Biochemist: A phenylalanine stands out on the first helix of our target, a winged helix-turn-helix domain-containing protein from Candidatus Omnitrophota. The binder is an antibody Fv, numbered sequentially along each chain.

Target: MITEIGFVAGDIWRILDEKGSMKLSKVIKQVSHPEDLTLMAVGWLCREGHVTIVEKAHDRILELRKRNV

Starting design: VH: EVQLVESGGGLVQPGGSLRLSCAASGFTSSNGPWHWVRQAPGKGLEWVASIFQVFGLTYYADSVKGRFTISADTSKNTAYLQMNSLRAEDTAVYYCARPSPRTPSTYNAYWGQGTLVTVSS VL: DIQMTQSPSSLSASVGDRVTITCRASQSIYYGYAWYQQKPGKAPKLLIYSNNSLQSGVPSRFSGSRSGTDFTLTISSLQPEDFATYYCQQVKYASGTTFGQGTKVEIK

Here is the predicted structure of the unmutated complex.
């Protein structure tokens, strides 16, 4: 599970790096992974400080967290 | 054009060390993962190591854990495989491989030509 | 510990035949599988990823499917350029990623 979460996190990170920000629902549809693993990877990315979740109305938006470049 | 070019292979005695390099060009992002996959003469593919440099995560096959170290230099768009305490069973062609933007991180759309490592007395 | 068994280890077939290669994992939890083709003296080439997604530039006669822990590559009508060795790959739980031992597809 831990290895799988890391690989899925890598895929989510690369999508966000390319597209900027994205709705969580679109990320789940776009990655070719089970939804439960995808949500666990989002959680891991947030806990590690790589991704921020911003709530807008009923949507959750994923963004890469700003860090020193 | 996306390219991966491995280098640093050669003949080495058992117990020796060798450092492989993989230079990438044509990739739109230097932050993707790197994989090393080897193939012993006449044998199948064996995954060796992976790095997600943006996370500081590394993964190793059990057969090389503790002896090999994968690393990446984002500024040079290059990955490395430091191989220590080499054994005869490490003899193989070593491929560098990477996913495309559309493939999951573990599945390799791009491969280098390979570099031969021979561990022999 | 997850074991990957690719079958058959080799097969002989004629141009036009339907060919099926199977990978079976010893445990049930996986993302998905990829399939690679390798010709002598060449690097592997990605054919199928995420169980059934066809890589760009790969002919539509190649298809992948998954049923539980069984992962299948099918070549619907074998062509002369398809004689090669085929490898499955999957992410092993806790051990990283691994390849099957390969299936050599030979002419007749």
């Amino acid at each position: 599970m831990i290895t799988e979460i890391g690989f899925v996190a890598g895929d989510i990170w690369r999508i966000l790096d390319e597209k900027g920000s994205m709705k969580l629902s679109k990320v789940i549809k776009q990655v070719s992974h089970p939804e439960d693993l995808t949500l666990m990877a989002v959680g891991w990315l947030c806990r590690e400080g790589h991704v921020t979740i911003v709530e807008k109305a009923h949507d959750r938006i994923l963004e890469l967290r700003k860090r020193n470049v | 054009e996306v390219q991966l070019v491995e280098s640093g292979g050669g003949l080495v005695q058992p117990g020796g060390s060798l450092r492989l390099s993989c230079a990438a060009s044509g990739f739109t992002s230097s932050n993707g993962p790197w994989h090393w996959v080897r193939q012993a003469p006449g044998k199948g593919l064996e995954w060796v190591a992976s790095i997600f440099q943006v996370f500081g995560l590394t993964y190793y096959a059990d057969s090389v854990k503790g002896r090999f170290t994968i690393s990446a230099d984002t500024s040079k768009n290059t990955a490395y495989l430091q191989m220590n305490s080499l054994r005869a069973e490490d003899t193989a062609v070593y491929y560098c491989a990477r996913p495309s933007p559309r493939t999951p991180s573990t599945y390799n759309a791009y491969w280098g030509q390979g570099t031969l490592v021979t561990v022999s007395s | 510990d997850i074991q990957m068994t690719q079958s058959p280890s080799s097969l002989s077939a004629s141009v036009g035949d339907r060919v099926t290669i199977t990978c079976r994992a010893s445990q049930s939890i996986y993302y998905g599988y990829a399939w690679y083709q390798q010709k002598p003296g060449k690097a592997p080439k990605l054919l199928i990823y995420s169980n059934n997604s066809l890589q760009s530039g790969v002919p539509s006669r190649f298809s992948g499917s998954r049923s539980g822990t069984d992962f299948t590559l099918t070549i619907s009508s074998l062509q002369p350029e398809d004689f090669a060795t085929y490898y499955c790959q999957q992410v092993k739980y806790a051990s990283g990623t691994t390849f099957g031992q390969g299936t050599k597809v030979e002419i007749k």

Structural biologist: Every structure here, and every verdict on binding, is computed rather than measured. Each mutant is compared with the baseline, the best design so far.

Biochemist: Would light K92→H leave binding unaffected?

Structural biologist: No, predicted binding rises, and this becomes the baseline. The starting design has no reliable placement, whereas the mutant settles with this CDR-L3 histidine grazing target T3 and E4. Such faint contact doesn't explain the gain.

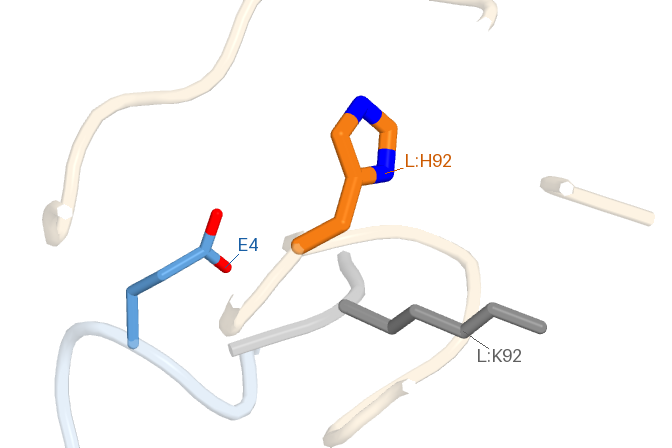
Light K92→H beside target E4, with the old side chain gray, the new one orange and target residues blue. Throughout, dashed lines are the polar contacts of just the one model drawn; the text counts only contacts that most of the models share.

Biochemist: Is heavy P104→H a stronger or weaker binder than that baseline?

Structural biologist: Much weaker, by prediction. The CDR-H3 proline brushes target D11, R14 and H33, and with histidine the docking becomes uncertain. Proline's rigidity may help shape the loop.

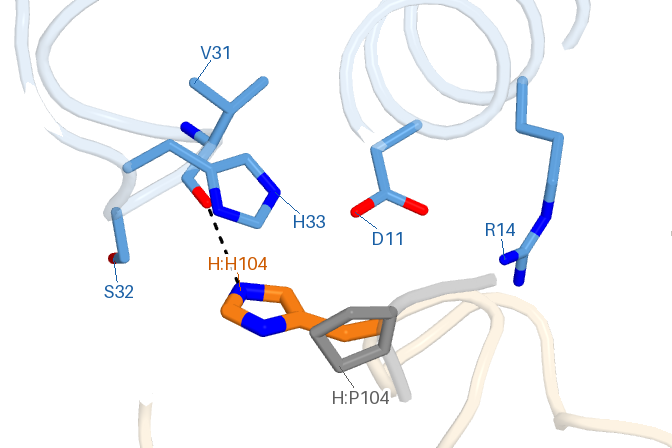
Heavy P104→H near target D11, R14 and H33.

Biochemist: Which binds more tightly, light V91→T or the baseline?

Structural biologist: The baseline is predicted to. This CDR-L3 valine rests against target E4 and F7, and the mutant lacks a dependable pose. Threonine is similar in shape, but its hydroxyl probably suits the phenyl ring less than a methyl does.

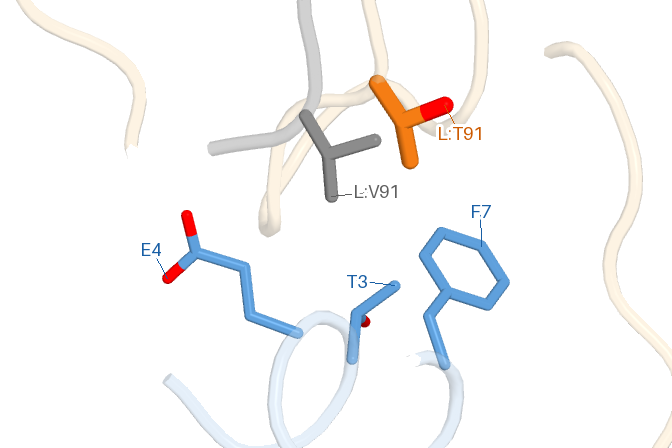
Light V91→T with target T3, E4 and F7.

Biochemist: Is binding indifferent to light Y30→G?

Structural biologist: No, it is expected to drop. The CDR-L1 tyrosine skims target E4, P34, D36 and L37. Glycine gives no clear docking, perhaps because it removes that surface and loosens the loop.

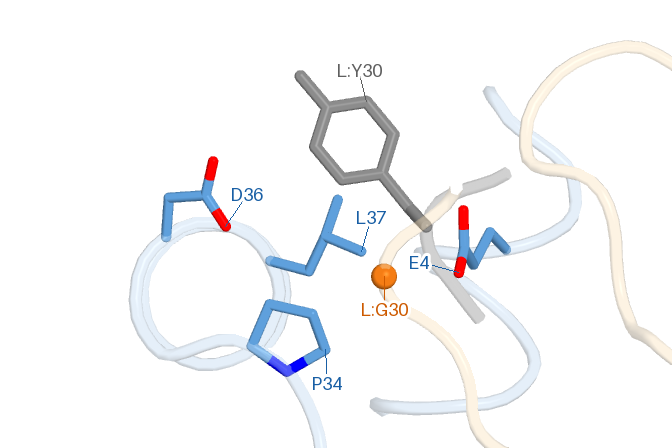
Light Y30→G near target E4, P34, D36 and L37.

Biochemist: And light Y30→F, stronger or weaker?

Structural biologist: Far weaker in the model, with no trustworthy placement. Keeping the ring isn't enough, so the hydroxyl may matter, though tyrosine's glancing contacts don't explain why phenylalanine fares worse than glycine.

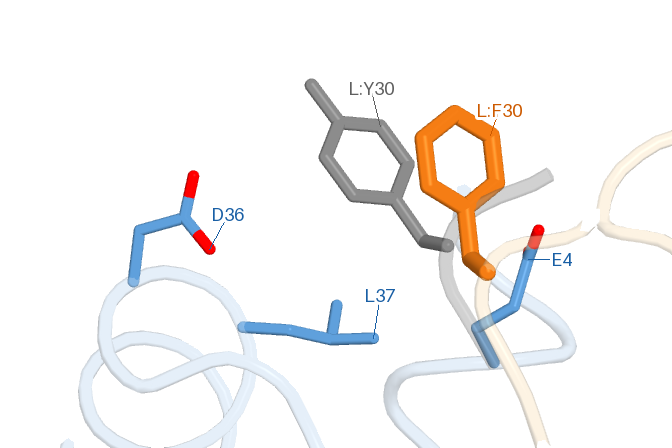
Light Y30→F near target E4, D36 and L37.

Biochemist: Compare light V91→S with the baseline: which holds tighter?

Structural biologist: The baseline, by a wide predicted margin. Valine's fit against target E4 and F7 gives way to an unresolved complex. Serine is polar like threonine and smaller too, suggesting this spot needs nonpolar bulk.

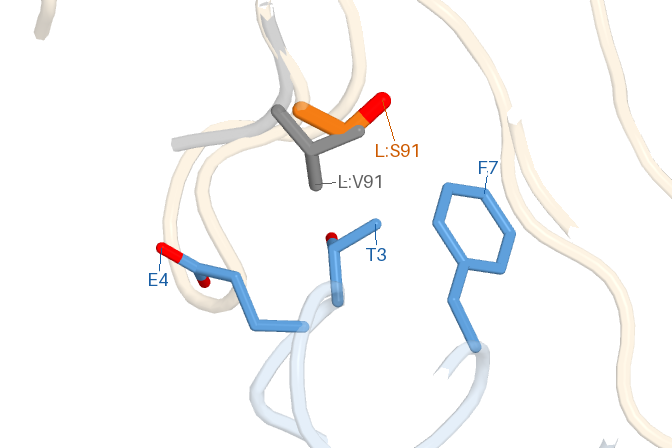
Light V91→S, laid onto the baseline pose, with target T3, E4 and F7.

Biochemist: Would light S50→Y together with light Y93→F leave binding as it is?

Structural biologist: No, computed binding falls sharply. Light S50 in CDR-L2 just reaches target S32, and light Y93 makes a backbone hydrogen bond to target E4. The mutant can't be placed reliably. Phenylalanine could keep a backbone bond, so crowding by the new tyrosine is plausible, but neither mutation is isolated.

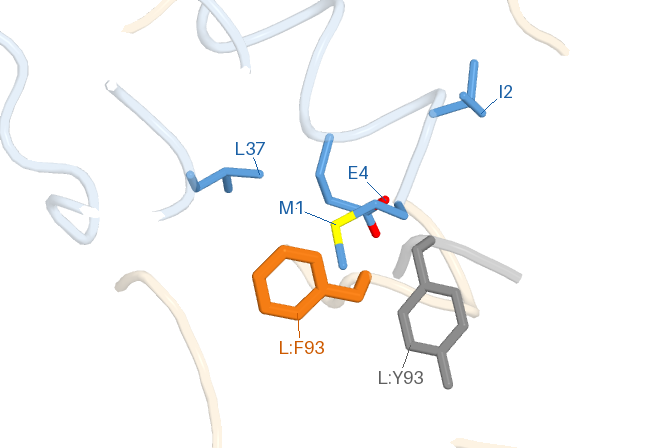
Light Y93→F with target M1, I2, E4 and L37.

Biochemist: Does heavy S100→I make a stronger or weaker binder?

Structural biologist: A much weaker one is predicted. The serine's backbone hydrogen-bonds to target R14, and with isoleucine no convincing pose emerges. A bulky, branched side chain may push that stretch of CDR-H3 out of position.

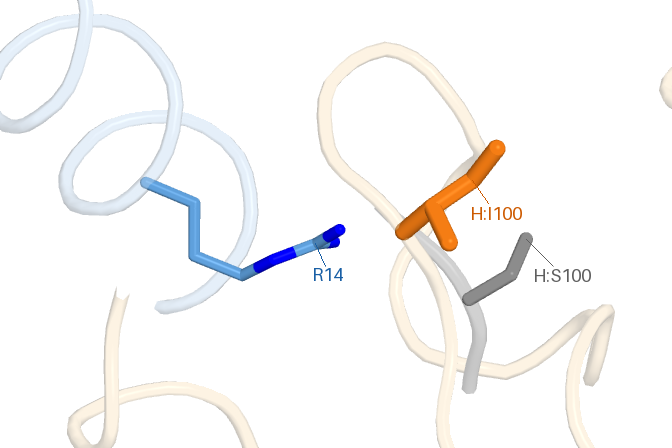
Heavy S100→I beside target R14.

Biochemist: Which is tighter, the baseline or heavy N31→D plus heavy S50→G?

Structural biologist: The baseline, as modelled. Heavy N31 in CDR-H1 lies against target W13, and heavy S50 in CDR-H2 against target F7. The mutant's orientation is uncertain. Either a charge beside the tryptophan or a gap beside the phenylalanine could be responsible.

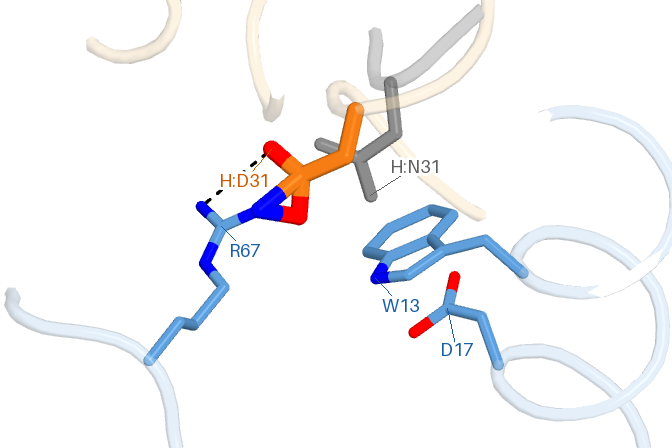
Heavy N31→D with target W13, D17 and R67.

Biochemist: Is it true that heavy F52→G would make no difference?

Structural biologist: No, predicted binding drops steeply. This CDR-H2 ring covers target F7 and G10, and without it the antibody finds no definite seat. Target G10 has no side chain, so the binder probably has to fill the space above it.

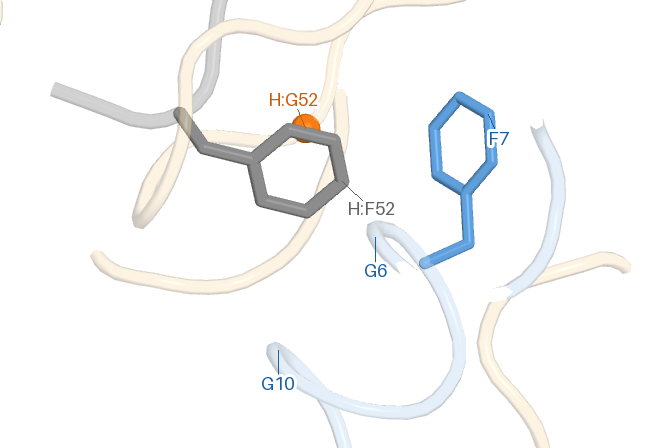
Heavy F52→G facing target G6, F7 and G10.

Biochemist: Is heavy F52→Y stronger or weaker, then?

Structural biologist: Weaker than the baseline in the prediction, though less damaging than glycine. Its pose is also doubtful. The ring could still cover target F7 and G10, but the added hydroxyl may be too long or too polar there.

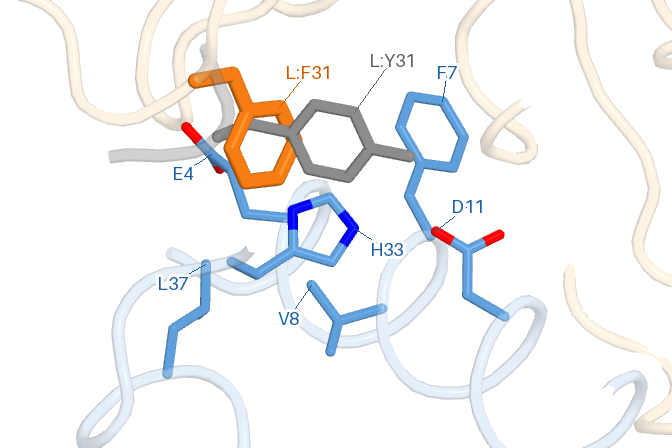
Light Y31→F with target F7, V8, D11 and H33.

Biochemist: Let me separate the two ring mutations. Is light Y31→F stronger or weaker, and which binds more tightly, heavy F52→Y or the baseline?

Structural biologist: Light Y31→F is predicted to be weaker, with no secure placement. That CDR-L1 tyrosine nestles against target F7, V8 and H33 and hydrogen-bonds to target D11, a bond phenylalanine's side chain cannot make, which probably explains the loss. The baseline also keeps its predicted lead over heavy F52→Y, so neither is carried forward.

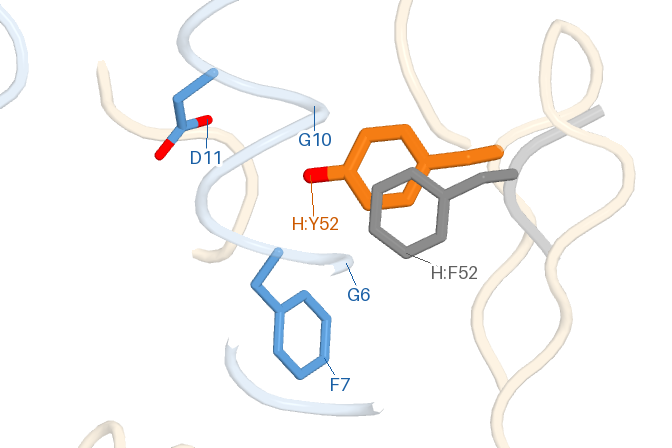
Heavy F52→Y facing target G6, F7, G10 and D11.

Biochemist: Would heavy F55→L leave binding unchanged?

Structural biologist: No, modelled binding rises, making this the baseline. The CDR-H2 phenylalanine meets target A9, G10, W13, W44, L45 and H50, and leucine keeps all but A9 and G10. Elsewhere, heavy L57 gains target G6, while contact with target E4 passes from light V91 to light Y30. A smaller hydrophobe may let the antibody settle more comfortably.

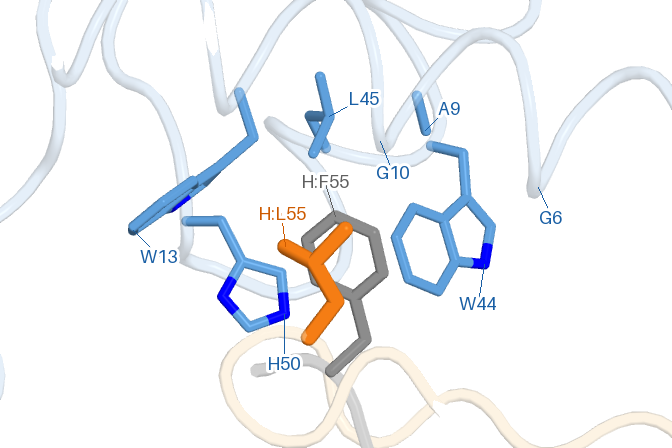
Heavy F55→L among target A9, G10, W13, W44, L45 and H50.

Biochemist: Is heavy T103→D stronger or weaker than that?

Structural biologist: Far weaker, as computed, and its docking is unresolved. The threonine makes a backbone hydrogen bond to target R14. Aspartate might seem a natural partner for arginine, but it may disturb the CDR-H3 shape that presents this backbone.

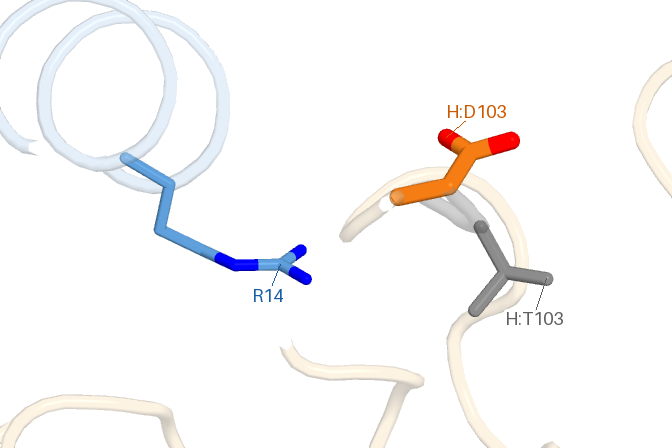
Heavy T103→D, laid onto the baseline pose, beside target R14.

Biochemist: Compare heavy F52→I plus light A94→S with the baseline: which binds more tightly?

Structural biologist: The mutant is predicted to, and both mutations carry forward. Isoleucine covers target F7 and G10 as phenylalanine did, while light position 94 makes no consistent contact before or after. Heavy L55 gains target A9, heavy P104 closes on target H33, and heavy S105 on target F7. Heavy P99 loses target R14, and light Y30 loses target E4. The fit may be snugger overall, but neither mutation can take sole credit.

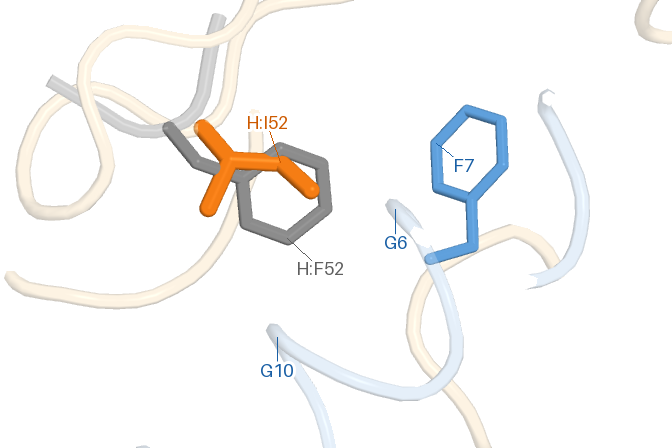
Heavy F52→I facing target G6, F7 and G10.

Biochemist: Would heavy P101→E with light Y31→L leave binding unaffected?

Structural biologist: No, it is expected to drop. The proline only grazes target R14, and glutamate puts a negative charge near target E18. Leucine keeps the tyrosine's contacts with target E4 and H33, but loses F7, V8 and the D11 hydrogen bond. Light Y30 and Y93 pick up target M1, while heavy I52 loses target G10, heavy S105 its packing against target F7, and light Y93 target I2. Repulsion and the missing tyrosine could both contribute.

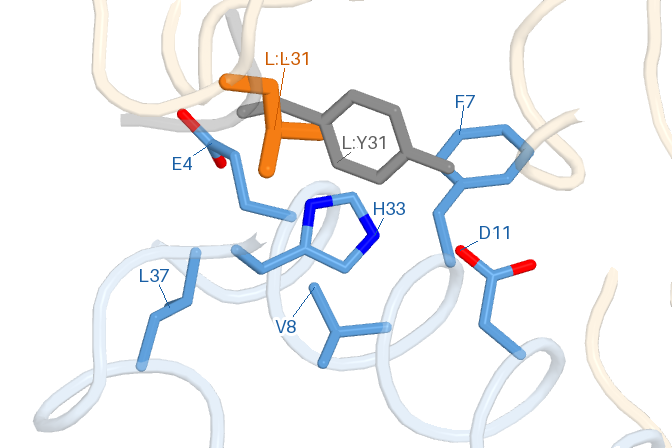
Light Y31→L with target E4, F7, V8, D11 and H33.

Biochemist: Which design comes out best overall?

Structural biologist: The one carrying heavy F52→I and F55→L with light K92→H and A94→S. Its predicted binding is far better than the starting design's, with moderate confidence in the interface.

Final design: VH: EVQLVESGGGLVQPGGSLRLSCAASGFTSSNGPWHWVRQAPGKGLEWVASIIQVLGLTYYADSVKGRFTISADTSKNTAYLQMNSLRAEDTAVYYCARPSPRTPSTYNAYWGQGTLVTVSS VL: DIQMTQSPSSLSASVGDRVTITCRASQSIYYGYAWYQQKPGKAPKLLIYSNNSLQSGVPSRFSGSRSGTDFTLTISSLQPEDFATYYCQQVHYSSGTTFGQGTKVEIK

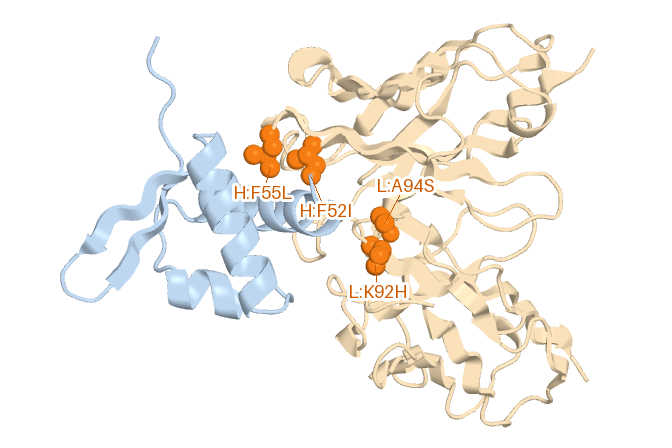
The final complex, with the target pale blue, the binder pale orange and side chains that differ from the start as orange spheres.

Biochemist: So what does this target want from a binder?

Structural biologist: The predictions favor enclosing target F7, with nonpolar side chains at light 91 and heavy 52, and a tyrosine at light 31 that also hydrogen-bonds to target D11. They prefer leucine to phenylalanine at heavy 55, against target W13, W44 and L45, and histidine to lysine at light 92. They favor keeping light Y30, along with heavy S100, T103 and P104 in the loop whose backbone holds target R14. They disfavor polar replacements at light 91, glycine or tyrosine at heavy 52, bulkier or acidic replacements at those CDR-H3 positions, and possibly negative charge near target E18.